# Nanobody design against a WYL domain-containing protein

The site posed a problem of mixed chemistry: a hydrophobic helix face lay among charged loops and strands, so a binder had to cover nonpolar surface while accommodating both acids and bases. The target was a WYL domain-containing protein from Pirellulaceae, possibly one domain of it. All structures here were modeled, so every effect on binding should be read as a prediction.

Target sequence: MNRIKSSQQASSRSHAISRVRQQVSKAMRDPDRWVIRITYRDADGVVTDRRVSPTRWKNDYLFRALCTGRGDHRQFDIRRIESIKLDNAADVLMHEGVIKK

Starting nanobody: QVQLQESGGGLVQPGGSLRLSCAASGSISSADFMGWYRQAPGKQREPVAISFRTRPPTYAEPVKGRFTISRDNAQNKVYLQMNSLKPEDTAVYYCWLINRRAALLSWGQGTQVTVSS

Backbone model:
């Protein structure tokens, strides 16, 4: 039971991470068309919604992205992404703007 | 850090035209996104137009067909051609740019556009 369940959970997690990696890479390759909308759990366990434009991979798990709403550049770990969606870049930039004072 | 300075605003009659300019203190050829937003008195800031590197520009619904954004990479300028102006277009207009890889996010001080008889 535990050995089989643990193996199935590890495989399912690996597939989920692979799908997130593919979505991040897609947005990174075509930033004029795509941004990603993610729910992200930080090291403190706080979950937030983010709209980001990925710029480069640091390794197999870590990527850097521009946070469009905040205007800062941050590092994200794909293992901490709880949901991901590709959004139209024009729609996100039009609705959120670049900088809010 | 790239500094942006808007110019070309002023007073114009309804149906008239203005061309706004945004001069950048550095190269804009590597900027991923550039655009304009506006803010009218007592209102929230709203987007106007976005210029992309490889895709056609995108415009807010109220200005589609009347406004045109363009870039001049050689002179490091962004333009907003505004035609068929209406009183509702009265606002301070701000240009902005994003260079994603340099983590550069800049916006200008704004230029006033007033459309009134």
């Amino acid at each position: 039971m535990n050995r089989i369940k643990s193996s199935q959970q590890a495989s399912s997690r690996s597939h989920a991470i692979s799908r997130v990696r593919q979505q991040v890479s897609k947005a990174m390759r075509d930033p004029d068309r795509w941004v990603i909308r993610i729910t992200y759990r930080d090291a403190d366990g706080v979950v937030t919604d983010r709209r980001v434009s990925p710029t480069r991979w640091k390794n197999d798990y870590l990527f850097r992205a521009l946070c469009t709403g905040r205007g800062d550049h941050r590092q994200f770990d794909i293992r901490r992404i709880e949901s991901i969606k590709l959004d139209n870049a024009a729609d996100v930039l039009m609705h959120e703007g670049v900088i809010k004072k | 850090q790239v500094q942006l300075q808007e110019s070309g605003g002023g007073l114009v009659q309804p149906g008239g035209s203005l061309r706004l300019s945004c001069a950048a203190s550095g190269s804009i050829s590597s900027a991923d996104f550039m655009g304009w937003y506006r803010q009218a008195p007592g209102k929230q800031r709203e987007p106007v137009a976005i210029s992309f590197r490889t895709r056609p520009p995108t415009y807010a619904e109220p200005v589609k067909g009347r406004f045109t954004i363009s870039r001049d990479n050689a002179q490091n300028k962004v333009y907003l051609q505004m035609n068929s102006l209406k009183p509702e277009d009265t606002a301070v207009y701000y240009c902005w740019l994003i260079n994603r890889r340099a983590a550069l996010l800049s916006w200008g001080q704004g230029t006033q556009v007033t459309v009134s008889s």

Numbering is sequential along each chain, not by an antibody scheme. Substitutions were all in the nanobody, and each variant was compared with the parent, the best design at that point.

## CDR2 and CDR3 around the target's D32 loop and helix

The first variant combined F52→Y and T54→N in CDR2, and computed binding went down. F52 had rested against the target's D32 and A90, whereas tyrosine kept only D32. Asparagine preserved the backbone hydrogen bond to target D32 but lacked threonine's side-chain bond. Either loss could have mattered, and the parent was kept.

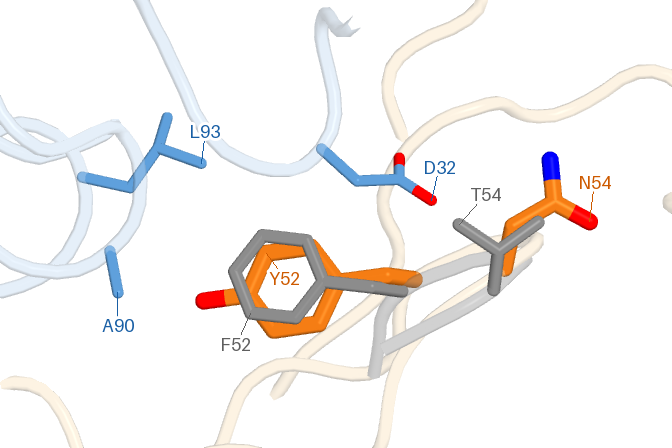
F52→Y and T54→N near target D32, A90 and L93, with old side chains in gray, new ones in orange and target residues in blue. Here and below, any dashes link polar atoms that lie close in one sampled model; the text counts only contacts that most of the models share.

R100→Y, in CDR3, was strongly disfavored by the calculation. Arginine had lain against the target's P31 and T55 while hydrogen-bonding to its S53 and the backbone of its P54. Tyrosine could not be placed reliably. A rigid, neutral ring was presumably a poor stand-in for a flexible hydrogen-bond donor, and arginine stayed.

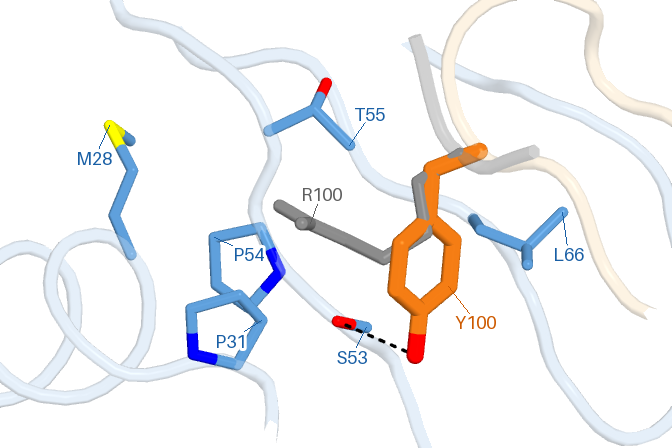
R100→Y near target P31, S53, P54 and T55.

With I50→V in CDR2, computed binding was essentially unchanged. Both side chains touched L93 and M94 on the target's helix, suggesting that isoleucine's extra carbon added little. Valine was not adopted.

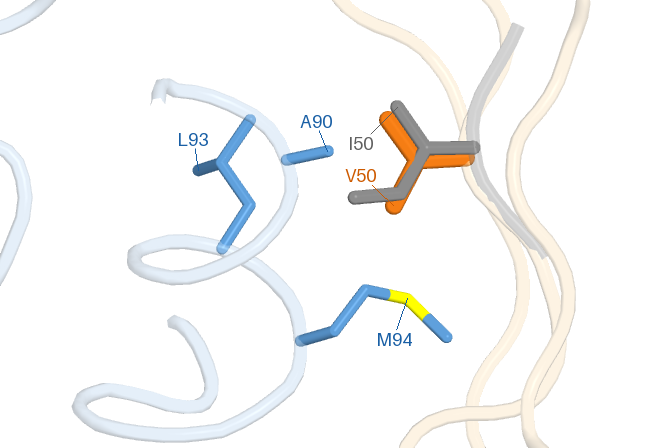
I50→V beside target A90, L93 and M94.

Pairing F52→T with R53→F was expected to reduce affinity. Threonine still met target D32 but fell short of A90, while phenylalanine at 53 kept the backbone hydrogen bond to target D32. Poorer coverage of the helix was a plausible cause, though the substitutions were not separated. Neither was kept.

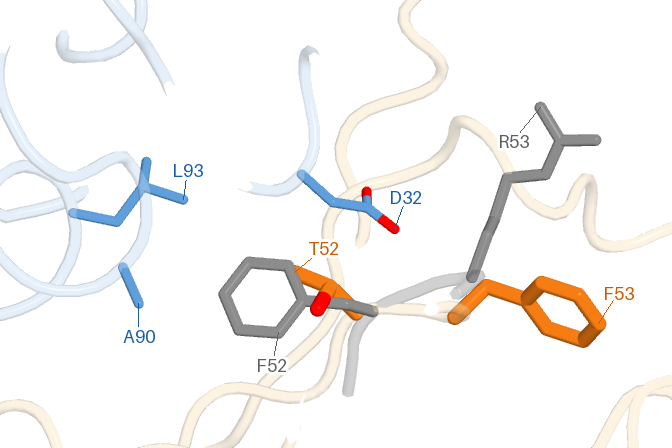
F52→T and R53→F near target D32, A90 and L93.

## The target's R56–R64 patch and the CDR2 backbone

A103→E, in CDR3, raised computed binding. Alanine had touched only the target's H73. Glutamate held that contact and formed salt bridges with the target's R56 and R64, apparently exploiting positive charge that a methyl group had left unused. This variant became the parent.

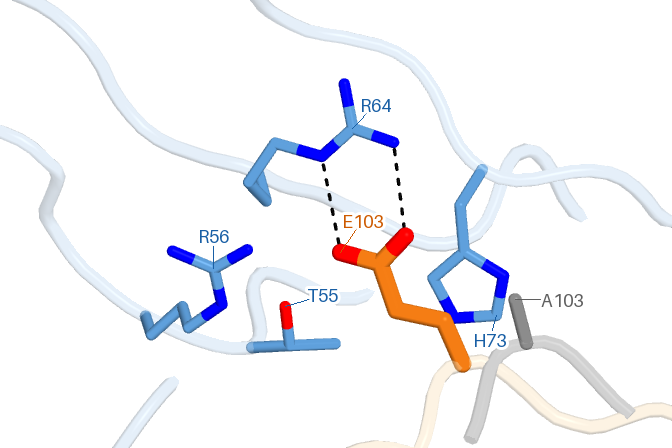
A103→E among target T55, R56, R64 and H73.

The calculation disfavored E103→D. Aspartate still paired with target R64 and touched H73, but the bridge to R56 was gone. With the same charge on a chain one methylene shorter, reach was the likely difference. Glutamate remained.

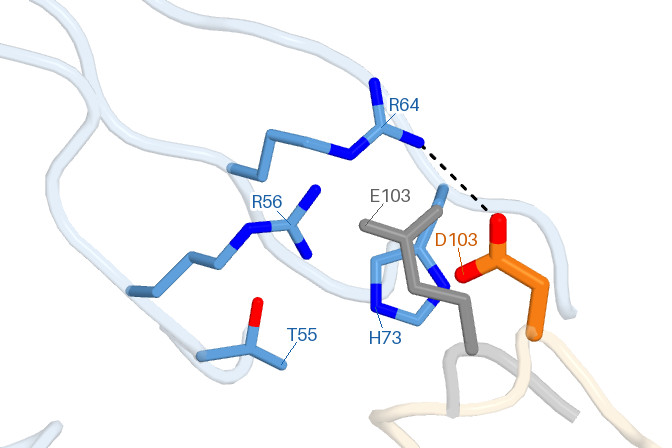
E103→D among target T55, R56, R64 and H73.

R53→A left computed binding about where it was. This CDR2 position bonded to target D32 through its backbone, which alanine did equally well, so the arginine side chain appeared dispensable. The parent did not change.

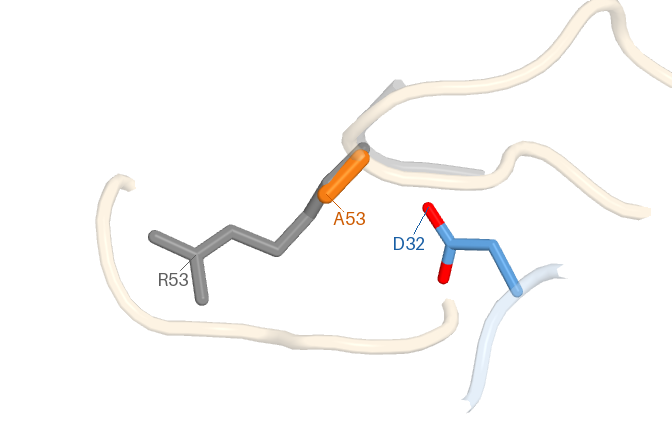
R53→A next to target D32.

When R53→A was joined by E103→L, computed binding fell. The backbone bond at 53 survived, and leucine touched target H73, but it could not pair with the target's R56 or R64. Since R53→A alone had been neutral, the missing carboxylate was the probable cause. A new salt bridge from binder R55 to target D30 did not rescue the variant, which was dropped.

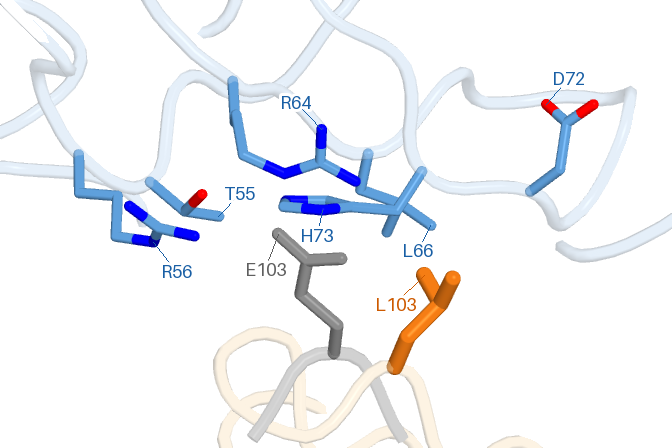
E103→L near target R56, R64 and H73.

## CDR1 and the charged sides of the site

F33→L, in CDR1, was expected to enhance affinity. Phenylalanine had touched the target's P31 and L93, and leucine kept only L93. Meanwhile, binder R100 exchanged its hydrogen bond to the backbone of target P54 for one to that of P31, and gained a salt bridge with target D32. Removing the ring may have given the arginine room to settle against this loop. The variant became the new parent.

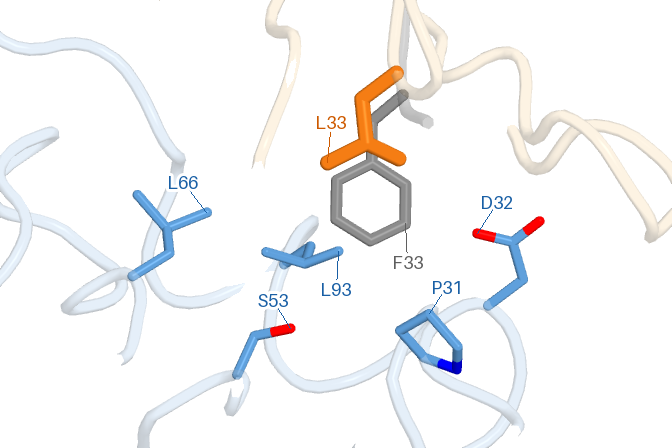
F33→L near target P31, D32 and L93.

Computed binding declined with F52→R and R53→E together. In this parent, F52 covered the target's D32, A90 and L93. Arginine stayed against D32 and hydrogen-bonded to its backbone but left both helix residues, while glutamate at 53 kept the usual backbone bond. Lost hydrophobic contact or an added acid near target D32 could each have contributed. The pair was discarded.

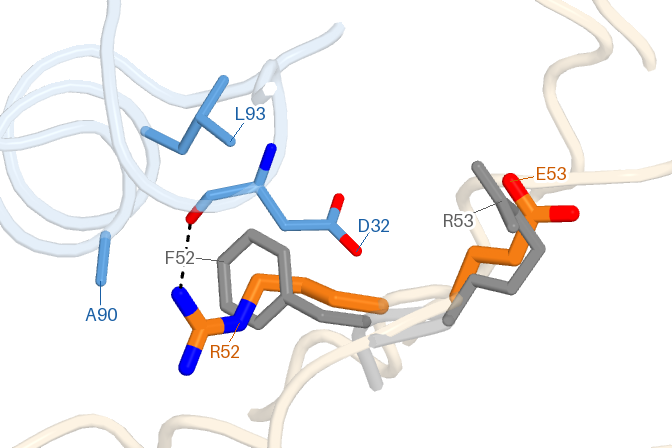
F52→R and R53→E near target D32, A90 and L93.

T54→R with E103→L lowered computed binding sharply. Arginine at 54 retained the backbone bond to target D32 but lost threonine's side-chain bond, and formed no salt bridge despite its complementary charge. Leucine again gave up the target's R56 and R64. The drop exceeded that of the earlier leucine variant, hinting that T54 mattered too, although the parents differed. Neither substitution advanced.

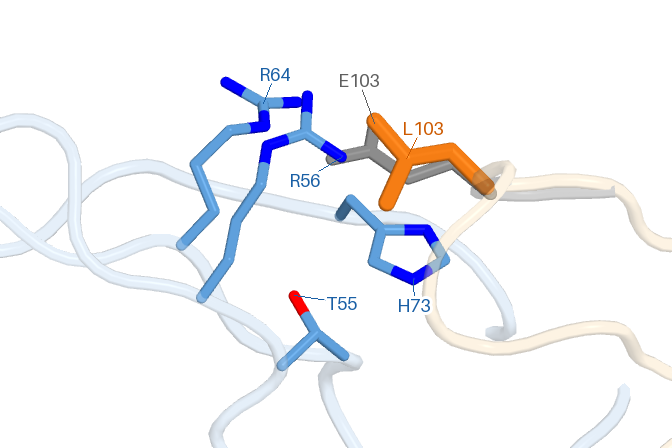
E103→L beside target T55, R56, R64 and H73.

E103→G was also expected to reduce affinity. Glycine lost the salt bridges and only grazed target H73. Glutamate was retained, having outperformed small, hydrophobic and shorter acidic residues, consistent with a need for both charge and length.

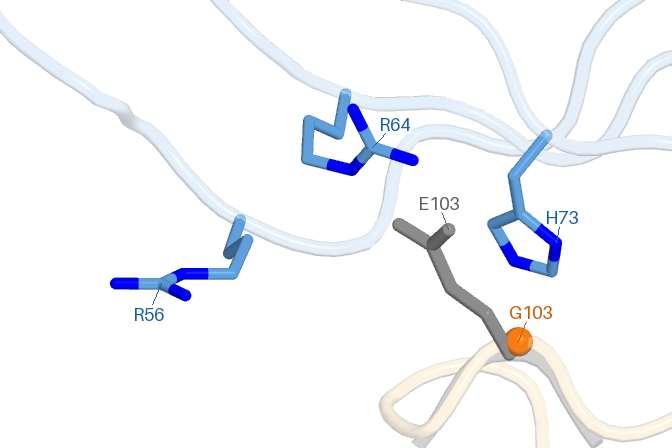
E103→G near target R56, R64 and H73.

## The target's C-terminal tail and neighboring loops

L105→V, in CDR3, made no appreciable difference to computed binding. Leucine had touched the target's G71, while valine leaned on I99 in the target's tail. One nonpolar contact seemed to replace another, and leucine stayed.

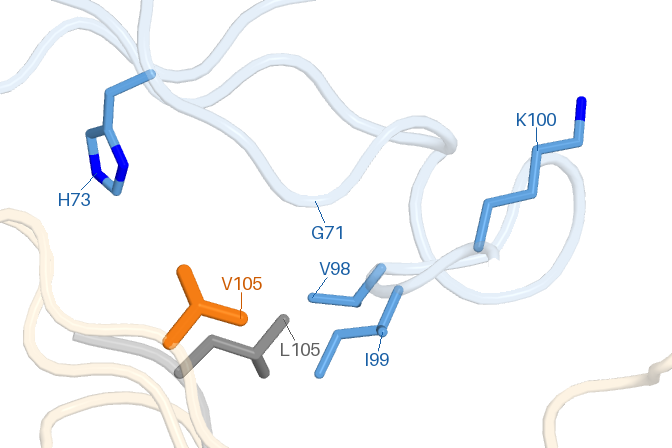
L105→V near target G71, V98 and I99.

The combination of L33→T and R55→A was disfavored by the calculation. Threonine lost leucine's contact with target L93 and merely brushed D32. In CDR2, alanine stayed against target D32, with a backbone hydrogen bond, but left target R33. Any relief from separating two positive charges was evidently insufficient, and binder R100 also lost its bond to the backbone of target P31. The parent stood.

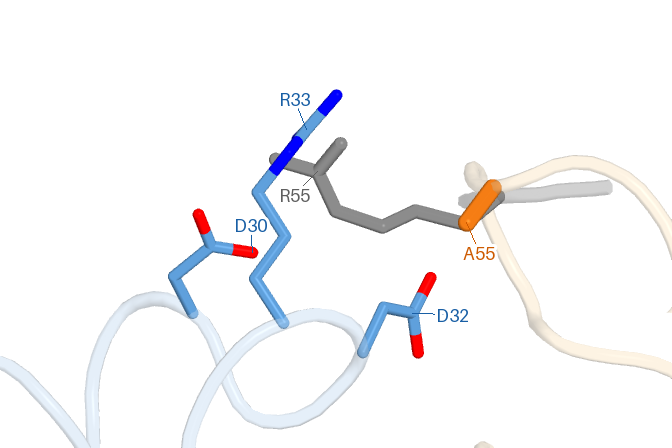
R55→A near target D30, D32 and R33.

R53→A together with I98→R sent computed binding up. Alanine preserved the backbone bond to target D32. In CDR3, isoleucine had made nonpolar contacts with the target's L66 and V98; arginine still lay along L66 and added hydrogen bonds to the backbones of target G71 and V98. Its hydrocarbon stem and polar tip seemed to suit both features. R53→A had been neutral on an earlier parent, making I98→R the likelier source of the gain. Both were carried forward.

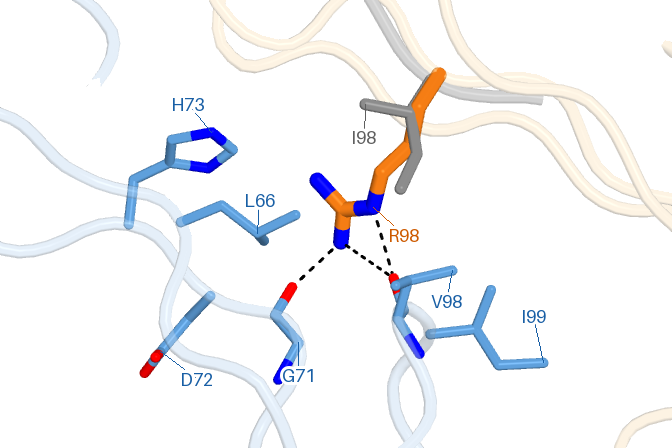
I98→R among target L66, G71, V98 and I99.

For R55→A with N99→D, computed binding went down. Alanine stayed beside target D32 but forfeited the salt bridge that R55 made with target D30 in this parent, along with the contact with target R33. Position 99, in CDR3, had no persistent target contact in either form, yet neighboring binder R98 lost its hydrogen bonds to the target backbone. The acid may have disturbed the loop, but the effects could not be separated. The parent was kept.

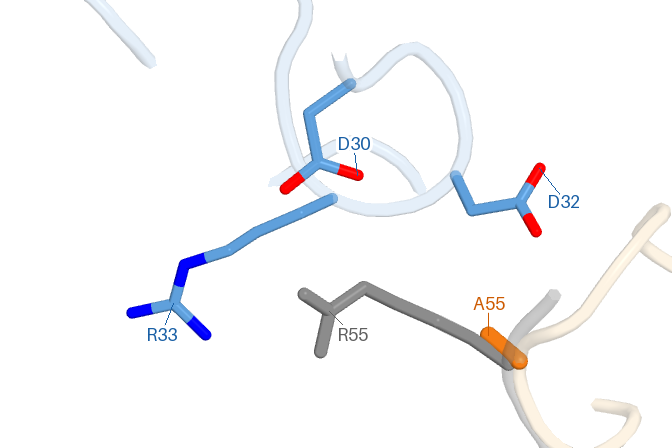
R55→A beside target D30, D32 and R33.

L33→W with R100→V was expected to weaken binding. Tryptophan spread over the target's P31, S53, L66 and L93 and hydrogen-bonded to its D32, occupying much of the surface that R100 had used. Valine touched only target T55, so arginine's salt bridge and hydrogen bonds vanished, and binder R98 again lost its bonds to the target backbone. Broader aromatic contact apparently could not replace this polar network, and the variant was set aside.

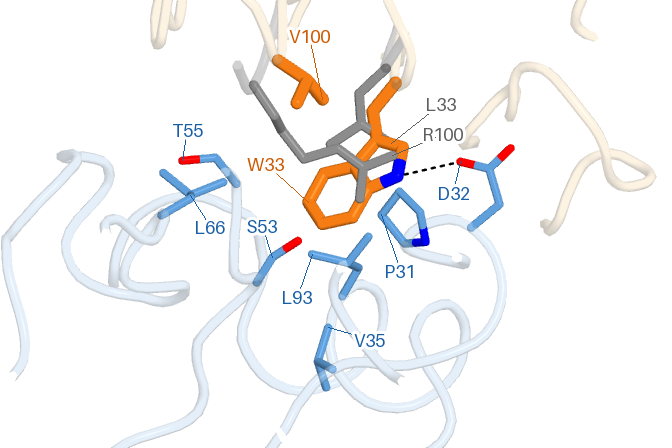
L33→W and R100→V near target P31, D32, S53, T55, L66 and L93.

## The complete interface

The best design carried F33→L, R53→A, I98→R and A103→E, and its computed binding was far above that of the starting nanobody.

Final sequence: QVQLQESGGGLVQPGGSLRLSCAASGSISSADLMGWYRQAPGKQREPVAISFATRPPTYAEPVKGRFTISRDNAQNKVYLQMNSLKPEDTAVYYCWLRNRRAELLSWGQGTQVTVSS

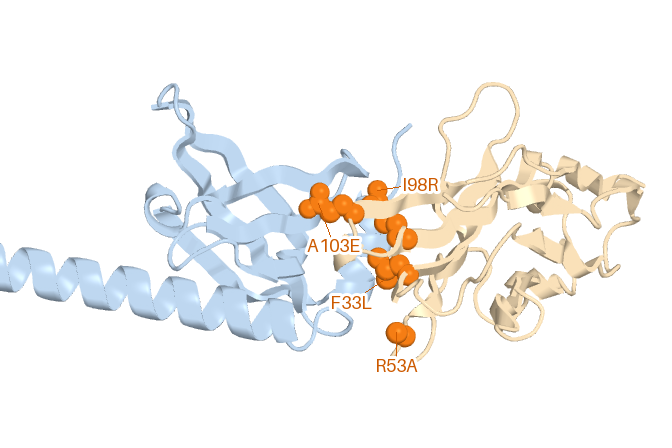
The final complex, with the target in pale blue, the nanobody in pale orange and side chains that differ from the start as orange spheres.

Across CDR3, the predictions favored long, charged side chains. Binder R100 engaged the target's P31, D32 and S53, while binder R98 lay along target L66 and bonded to nearby backbone. Binder E103 faced the target's arginine patch, though only its bridge to R64 persisted in the final model.

Against the target's A90, L93 and M94, they favored nonpolar cover: phenylalanine at binder position 52, isoleucine or valine at 50, and leucine at 33, which seemed to leave space for R100. Along the target's D30–R33 loop, they supported keeping binder T54 and R55, although neither was tested alone. Binder position 53 worked through its backbone and tolerated alanine, and 105 accepted leucine or valine.

The calculations argued against replacing binder R100 with tyrosine or shortening or neutralizing E103. More tentatively, because the evidence came from paired substitutions, they argued against valine at 100 and polar residues at 52.